# Editing a nanobody against a cartilaginous fish chemokine

The starting design was a 125-residue nanobody (VHH) modelled with all three CDR loops against C-X-C motif chemokine 3-like from Chondrichthyes.

Target sequence: MNCKLQIATLLALILVCAHFPEASAVPRCLCLNFIERVPKKFVKDFLIIPKSSHCTKTQIILTISKGSRVMEACLNSELDQGMELITCWNRINHDIGRKEECIRPRRTRTPK

Starting nanobody: EVQLVESGGGLVQPGGSLRLSCAASRFSIELHDMYWVRQAPGKGLEWVSEIDPDDDEAKYPDSVKGRFTISRDNAKNTLYLQMNSLRPEDTAVYYCAASRGFIPGPPSLSNLAYRGQGTLVTVSS

Predicted structure:
């Protein structure tokens, strides 16, 4: 326990603090490509990420199950299907427990 | 960033067969309307096959119905066109193409958003 050891430890702590810039998770858009429409029967879940300074469009990430395959797709938030999903999500006040109402509206029959 | 790469074209005699392949990257073909389209020398683009993601229904114009079969292997993200009973008028550059997703309704060239560079099929004696 001497001054040289304590000074080196303090400098290491200062350097560690200086080398951990704020965890600027540089926000990147998760969606690079957008699909305009997906058959609703294959949609199992969704995630809606609001606009930010780095992503100028609302991002809708769908979980899709078709056959034995499960995949993710980014749905265009500015077209009919995406806007319907956002509208529904807002209507249920972002209640995760009510997501199924937006995926499978049971009492509504949409004319083709 | 989206890529469609066709292969399998070549020279074949009338009555022969070819199988075209289209490897897709950076999107899942099973969620999109997928097309084969062709351009014969001196002519415009013509669709010759379409498969949609809702029910995997294949559609063909009368000029190729019964001779051409579209299919896809979702695990390989690869589209196929089996061409049988080929005729000289089938000579064209064949392109794999895709819409931006599921588009209800009949096949239309106006639905295409992505297209590969093509593979040449020559049907000649």
């Amino acid at each position: 326990m001497n001054c040289k050891l304590q000074i080196a430890t303090l400098l290491a702590l200062i350097l560690v603090c200086a080398h951990f810039p704020e965890a600027s998770a540089v926000p990147r858009c998760l969606c690079l490509n957008f699909i305009e429409r997906v058959p609703k029967k294959f949609v199992k879940d969704f995630l809606i990420i609001p606009k930010s300074s780095h992503c100028t469009k609302t991002q809708i990430i769908l979980t899709i199950s078709k056959g034995s395959r499960v995949m993710e797709a980014c749905l265009n938030s500015e077209l009919d299907q995406g806007m319907e999903l956002i509208t529904c999500w807002n209507r249920i006040n972002h209640d995760i427990g009510r997501k199924e109402e937006c995926i499978r509206p049971r009492r509504t029959r949409t004319p083709k | 960033e989206v890529q469609l790469v066709e292969s399998g074209g070549g020279l074949v005699q009338p009555g022969g067969s070819l199988r075209l392949s289209c490897a897709a990257s950076r999107f899942s073909i099973e969620l999109h309307d997928m097309y084969w389209v062709r351009q014969a020398p001196g002519k415009g683009l013509e669709w010759v096959s379409e498969i949609d993601p809702d029910d995997d229904e294949a559609k063909y114009p009368d000029s190729v119905k019964g001779r051409f079969t579209i299919s896809r292997d979702n695990a390989k993200n690869t589209l196929y066109l089996q061409m049988n009973s080929l005729r000289p008028e089938d000579t064209a550059v064949y392109y794999c193409a895709a819409s931006r997703g599921f588009i209800p309704g009949p096949p239309s060239l106006s639905n295409l958003a992505y297209r590969g560079q093509g593979t040449l099929v020559t049907v000649s004696s």

Numbering runs sequentially along each chain and follows no antibody scheme. All structures were computed, and each effect on binding was judged from a model's assessment of the interface, not measured.

In the binder's CDR1, Leu31 lay against target Ile35, Ile64 and Met71, while Glu30 paired with target Arg69. In CDR2, Asp54 and Asp56 formed salt bridges with target Lys41 and Lys66. CDR3 followed a target loop, its Arg100 and Phe102 making backbone hydrogen bonds with target Glu36 and Arg37. Each step edited the baseline, the best nanobody so far, and was compared with it.

## Step 1: F102Y

Besides its backbone bond, binder Phe102 rested against target Arg37, Val38 and Pro39. With tyrosine, predicted affinity was higher, and F102Y entered the baseline. The residue kept the same contacts, so they do not explain the gain.

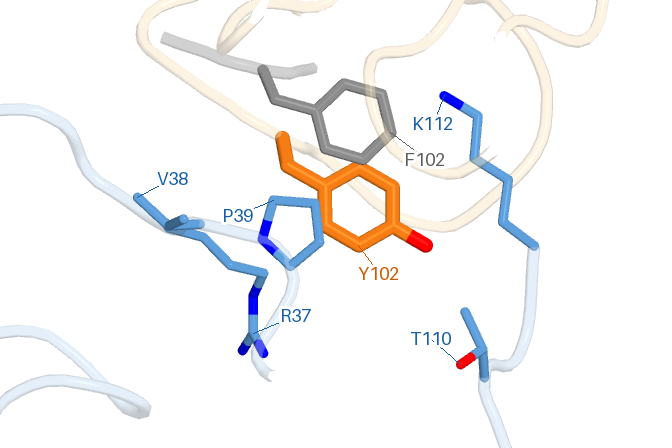
F102Y beside target Arg37, Val38 and Pro39, with the old side chain gray, the new one orange and target residues blue. The close-ups each come from a single predicted structure, whose polar contacts are dashed; the text counts only contacts that most of the models share.

## Step 2: E30G+D54G+G105A

Glycines replaced binder Glu30, which touched target Lys66, Arg69 and Met71, and binder Asp54, which touched target Pro39 and Lys41. Binder Gly105, with no stable contact, became alanine. The variant greatly underperformed in silico and could not be placed reliably. Losing the salt-bridging acids was a plausible cause, but this step could not separate the edits.

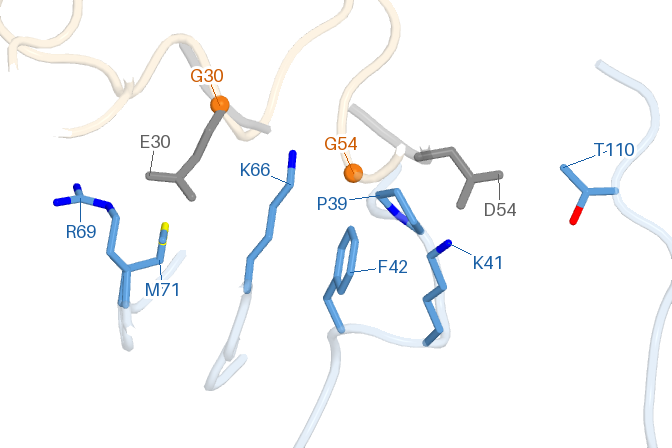
E30G and D54G laid onto the baseline pose, near target Pro39, Lys41, Lys66 and Arg69.

## Step 3: G105Y

Binder Gly105, in CDR3 and without a lasting target partner, became tyrosine. Predicted affinity was much lower, and no dependable binding pose emerged. The ring may have been too bulky, or the loop may have needed glycine itself.

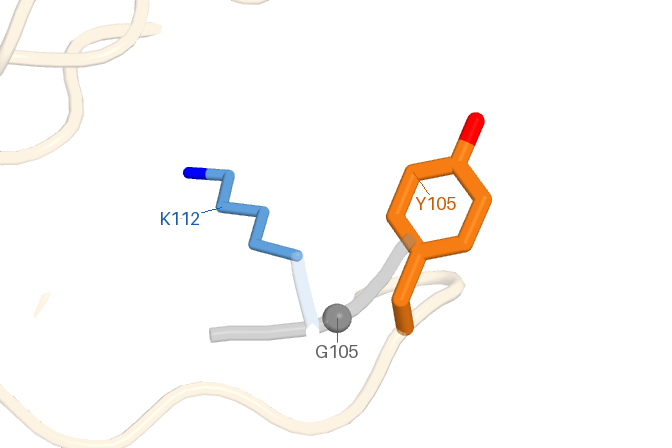
G105Y superimposed on the baseline pose, with target Lys112.

## Step 4: G105A

The same glycine received just a methyl group. This variant also fell far below the baseline in silico, with an uncertain pose. Glycine allows backbone angles and tight spaces that other residues do not, and CDR3 probably relied on that. G105A alone could therefore have accounted for step 2.

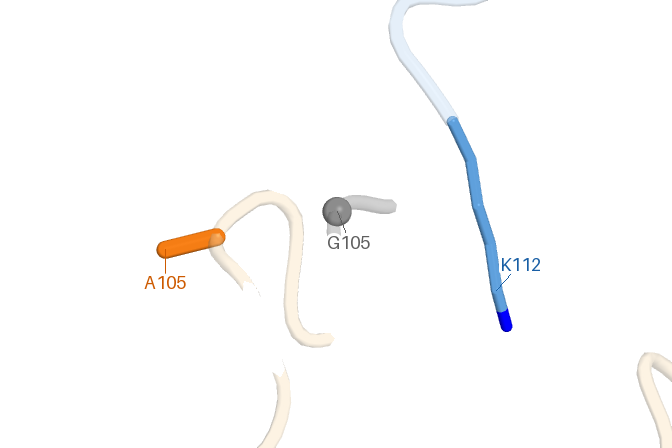
G105A laid onto the baseline pose, with target Lys112.

## Step 5: D33E+E50W+P104Y

Binder Asp33 and Glu50, neither in steady contact with the target, were edited along with binder Pro104, which leaned on target Arg37. Predicted affinity was far lower. The new Tyr104 still met target Arg37, and Glu33 and Trp50 found no partners, while binder Pro53 lost a baseline contact with target Pro39. The loops may have shifted, though no single edit could be blamed.

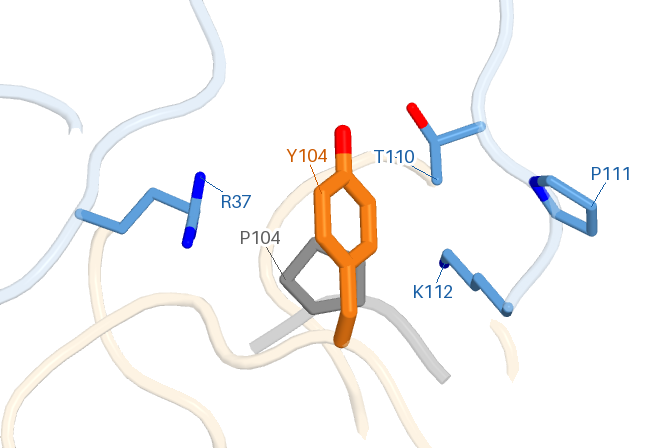
P104Y with target Arg37, Thr110, Pro111 and Lys112.

## Step 6: L31I

Binder Leu31, touching target Ile64 and Met71 in this baseline, was exchanged for its isomer. The edit underperformed in silico. Ile31 kept both contacts and added target Ile35, but binder Glu30 no longer packed against target Arg69 and Met71, and binder Pro53 left target Pro39. Branching closer to the backbone may have displaced neighbouring residues, outweighing the local gain.

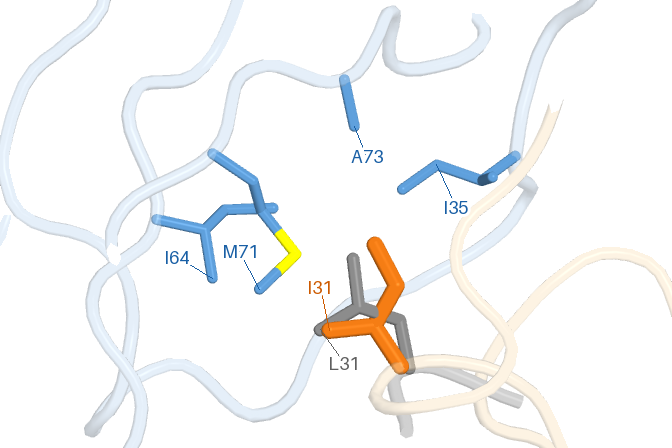
L31I among target Ile35, Ile64, Met71 and Ala73.

## Step 7: L31V+P53W+Y102S

This step altered binder Leu31 (on target Ile64 and Met71), Pro53 (on target Pro39 and Lys66) and Tyr102 (along target Arg37 to Pro39). The result was much lower predicted affinity, with no trustworthy pose. Shrinking two packing residues while enlarging another probably spoiled the fit, in unknown shares.

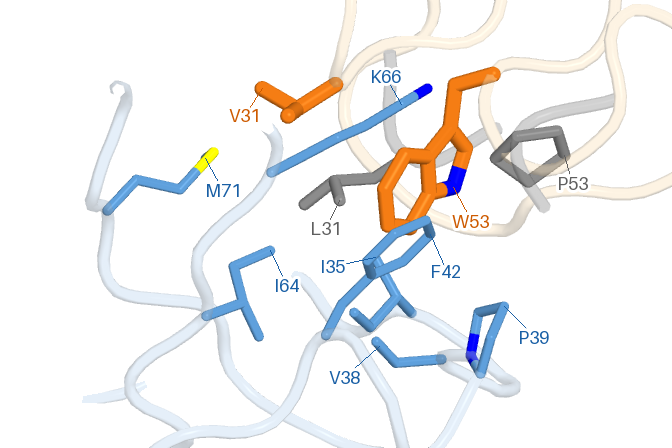
P53W and L31V near target Ile35, Pro39, Ile64, Lys66 and Met71.

## Step 8: P53V+Y102F+P104F

Binder Pro53, beside target Pro39 and Lys66, was replaced together with binder Tyr102 and Pro104, both touching target Arg37. In silico the combination underperformed by a wide margin, and its placement was unresolved. Phenylalanine at 102 had supported a pose in the starting design, which suggested that losing one or both rigid prolines contributed.

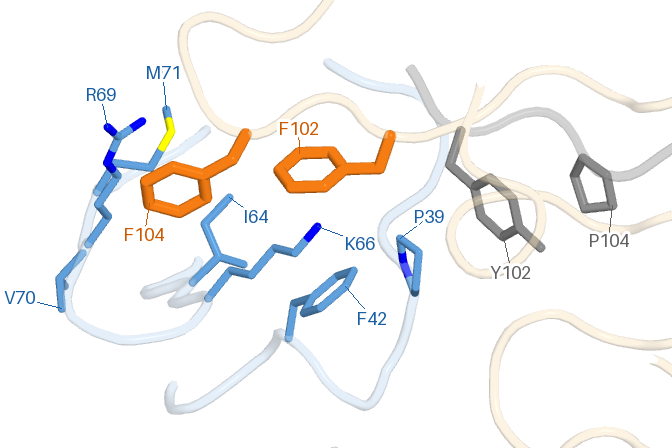
Y102F and P104F, shown with target Pro39, Phe42, Ile64, Lys66 and Met71.

## Step 9: E30Y+E50W+P53W

Aromatic residues replaced binder Glu30, the partner of target Arg69; binder Glu50, which had no partner; and binder Pro53, next to target Pro39 and Lys66. Predicted affinity dropped steeply, and the model settled on no clear arrangement. The lost charge pair, the added bulk or both could have been responsible.

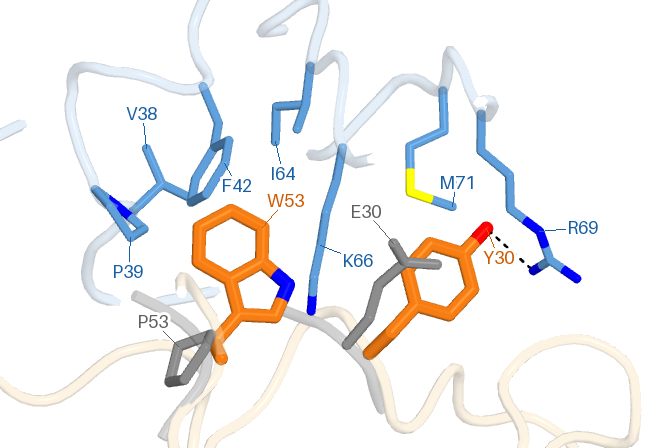
E30Y and P53W with target Pro39, Lys66, Arg69 and Met71.

## Step 10: Y102D

Aspartate replaced binder Tyr102, which lay across target Arg37, Val38 and Pro39. The variant heavily underperformed in silico and lacked a reliable pose. Although an acid might pair with the nearby arginine, a short charged side chain probably could not replace the ring's broad packing surface.

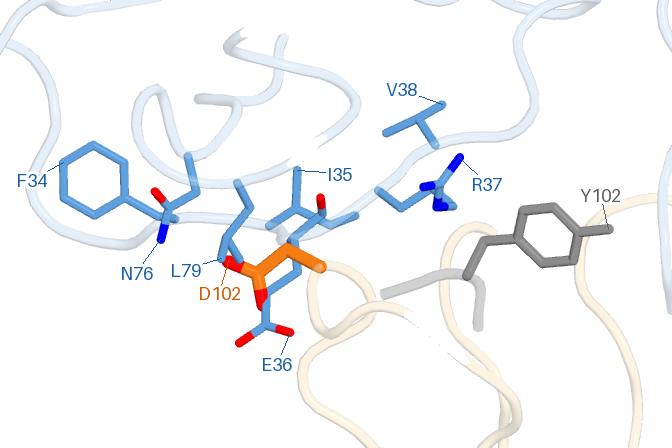
Y102D laid onto the baseline pose, with target Ile35, Glu36, Arg37 and Val38.

## Step 11: P53D

Binder Pro53, which touched target Pro39 and hydrogen-bonded through its backbone to target Lys66, became aspartate. Predicted affinity was far lower, and the binding geometry was uncertain. Proline may have held CDR2 in shape for that bond, a role that extra negative charge could not fill.

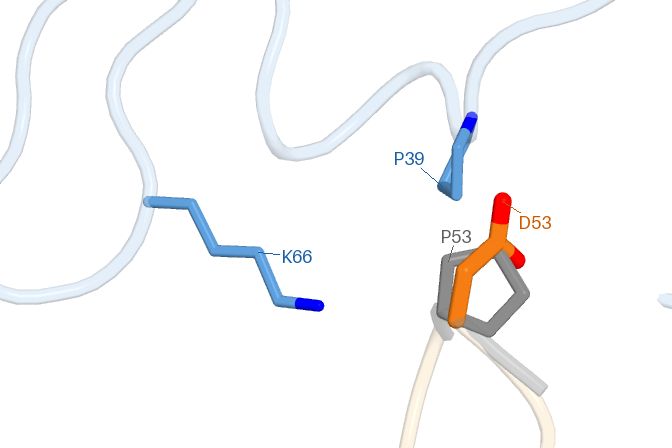
P53D superimposed on the baseline pose, beside target Pro39 and Lys66.

## Step 12: S28H

In CDR1, binder Ser28 only grazed target Met71 before it was changed to histidine. The edit strongly outperformed the baseline in silico and was carried forward with F102Y. His28 packed against target Met71, and binder framework residue Asn74 reached target Arg69, although binder Pro53 lost contact with target Pro39. The ring likely filled space beside the methionine that serine had left open.

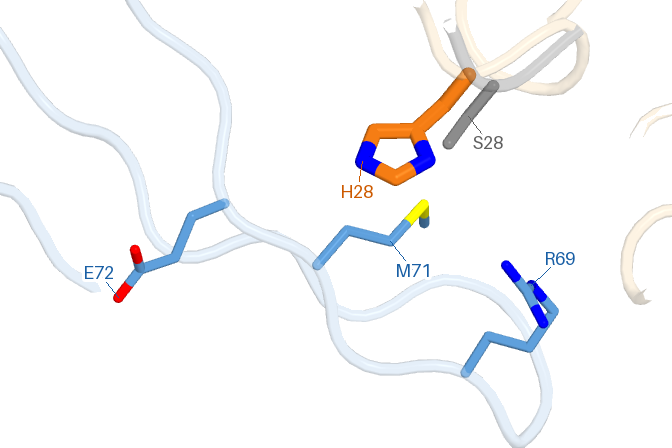
S28H next to target Arg69, Met71 and Glu72.

## Step 13: D54F

Phenylalanine replaced binder Asp54, which touched target Pro39 and held target Lys41 by a salt bridge and a backbone hydrogen bond. Much lower predicted affinity followed. Phe54 packed against target Val38, Pro39 and Phe42, and its backbone bonded to target Lys66, but the links to Lys41 were gone. Binder Asn74 also parted from target Arg69, and binder Tyr102 from target Val38. The new hydrophobic contacts apparently did not repay these losses.

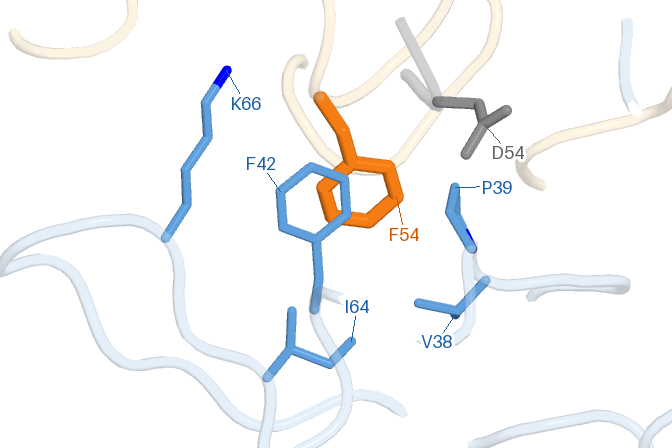
D54F with the old binder laid onto the new pose, near target Val38, Pro39, Phe42 and Lys66.

## Step 14: Y102L

Leucine took the place of binder Tyr102 over target Arg37 to Pro39. The variant underperformed severely in silico and yielded no convincing pose. Hydrophobicity alone seemed insufficient, perhaps because a flat ring lies against proline and arginine better than a branched chain does.

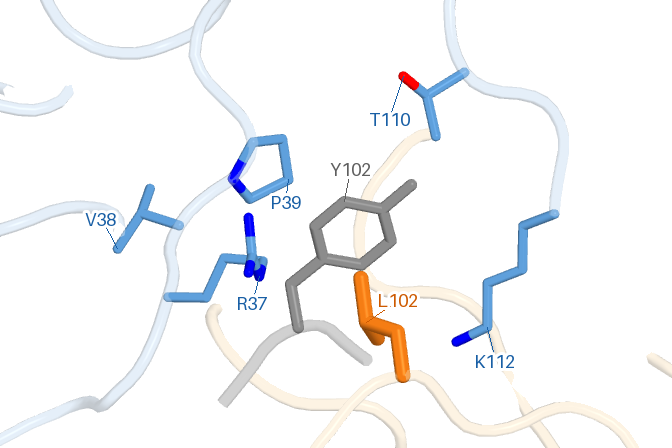
Y102L laid onto the baseline pose, by target Arg37, Val38 and Pro39.

## Step 15: D54E+I103V+A113G

Binder Asp54, on target Pro39 and Lys41, was lengthened, while binder Ile103 and Ala113, CDR3 residues without stable target contacts, were shortened. Predicted affinity was higher, and all three edits joined the baseline. Glu54 retained aspartate's interactions and also packed against target Lys41. The other two residues still made no steady contact, and binder Arg100 lost its salt bridge to target Glu36. The longer acid may have suited the lysine better, but its contribution was not isolated.

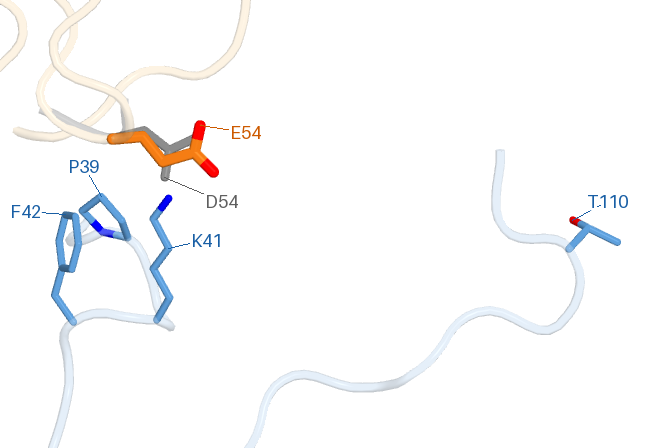
D54E with target Pro39, Lys41 and Phe42.

## Step 16: R26S+H28L+L31R

Three CDR1 residues changed. Binder Arg26 had brushed target Asn33, binder His28 had touched target Met71 and hydrogen-bonded to the backbone of target Glu72, and binder Leu31 had covered target Ile35, Ile64 and Met71. The variant's predicted affinity was far lower, and its pose was indeterminate. Arginine on a hydrophobic patch was a likely liability, as was losing the histidine's bond, though neither was tested alone.

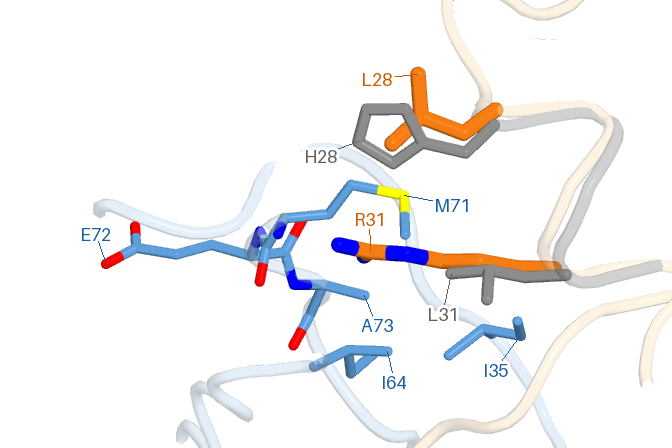
L31R and H28L laid onto the baseline pose, near target Ile35, Ile64, Met71 and Glu72.

## Step 17: R26I+R100S+G101Y

The edits fell on binder Arg26, at the edge of target Asn33; binder Arg100, packed and backbone-bonded to target Glu36; and binder Gly101, which skimmed target Ile35 to Arg37. Together they greatly underperformed in silico, leaving no credible pose. A ring in place of glycine may have crowded the backbone pairing, but the arginine edits could also have mattered.

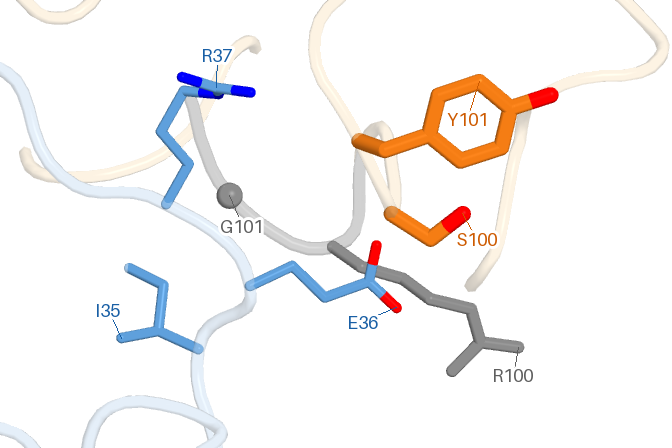
R100S and G101Y superimposed on the baseline pose, along target Ile35, Glu36 and Arg37.

## Step 18: Y102E

Binder Tyr102, still against target Arg37, Val38 and Pro39, became glutamate. Predicted affinity was much lower, and the nanobody could not be positioned with confidence. Like aspartate, the longer acid seemed unable to substitute for an aromatic ring.

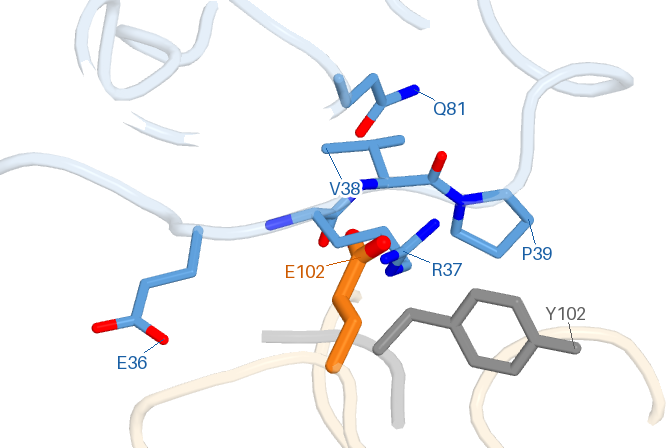
Y102E laid onto the baseline pose, with target Glu36, Arg37, Val38 and Pro39.

## The resulting design: S28H+D54E+F102Y+I103V+A113G

The baseline from step 15 was the best design overall. It far outperformed the starting nanobody in silico, and its interface was predicted with confidence.

Final nanobody: EVQLVESGGGLVQPGGSLRLSCAASRFHIELHDMYWVRQAPGKGLEWVSEIDPEDDEAKYPDSVKGRFTISRDNAKNTLYLQMNSLRPEDTAVYYCAASRGYVPGPPSLSNLGYRGQGTLVTVSS

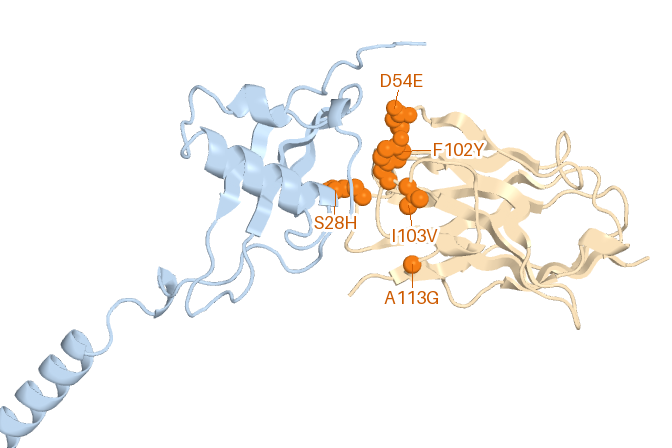
The whole final complex, with the target pale blue, the binder pale orange and side chains that differ from the start as orange spheres.

## What this target wants from a binder

Along the target loop from Glu36 to Pro39, the predictions favored backbone pairing through binder positions 100 and 102, with an aromatic ring at 102. Tyrosine ranked above phenylalanine, while leucine and the acids ranked far below tyrosine.

On the target's hydrophobic patch of Ile35, Ile64 and Met71, they favored leucine over isoleucine at binder position 31, and histidine over serine at 28, the only large single-step gain. The best design met target Arg69, Lys41 and Lys66 with acids at binder positions 30, 54 and 56. Only 54 was edited alone, and there aspartate was strongly preferred to phenylalanine; glutamate appeared as part of a favorable combination.

The predictions argued against replacing binder Pro53 or Gly105, which probably shaped their loops. Even a residue without steady target contacts could be costly to change, and extra packing was no advantage when it came at the expense of established interactions with the target's basic residues.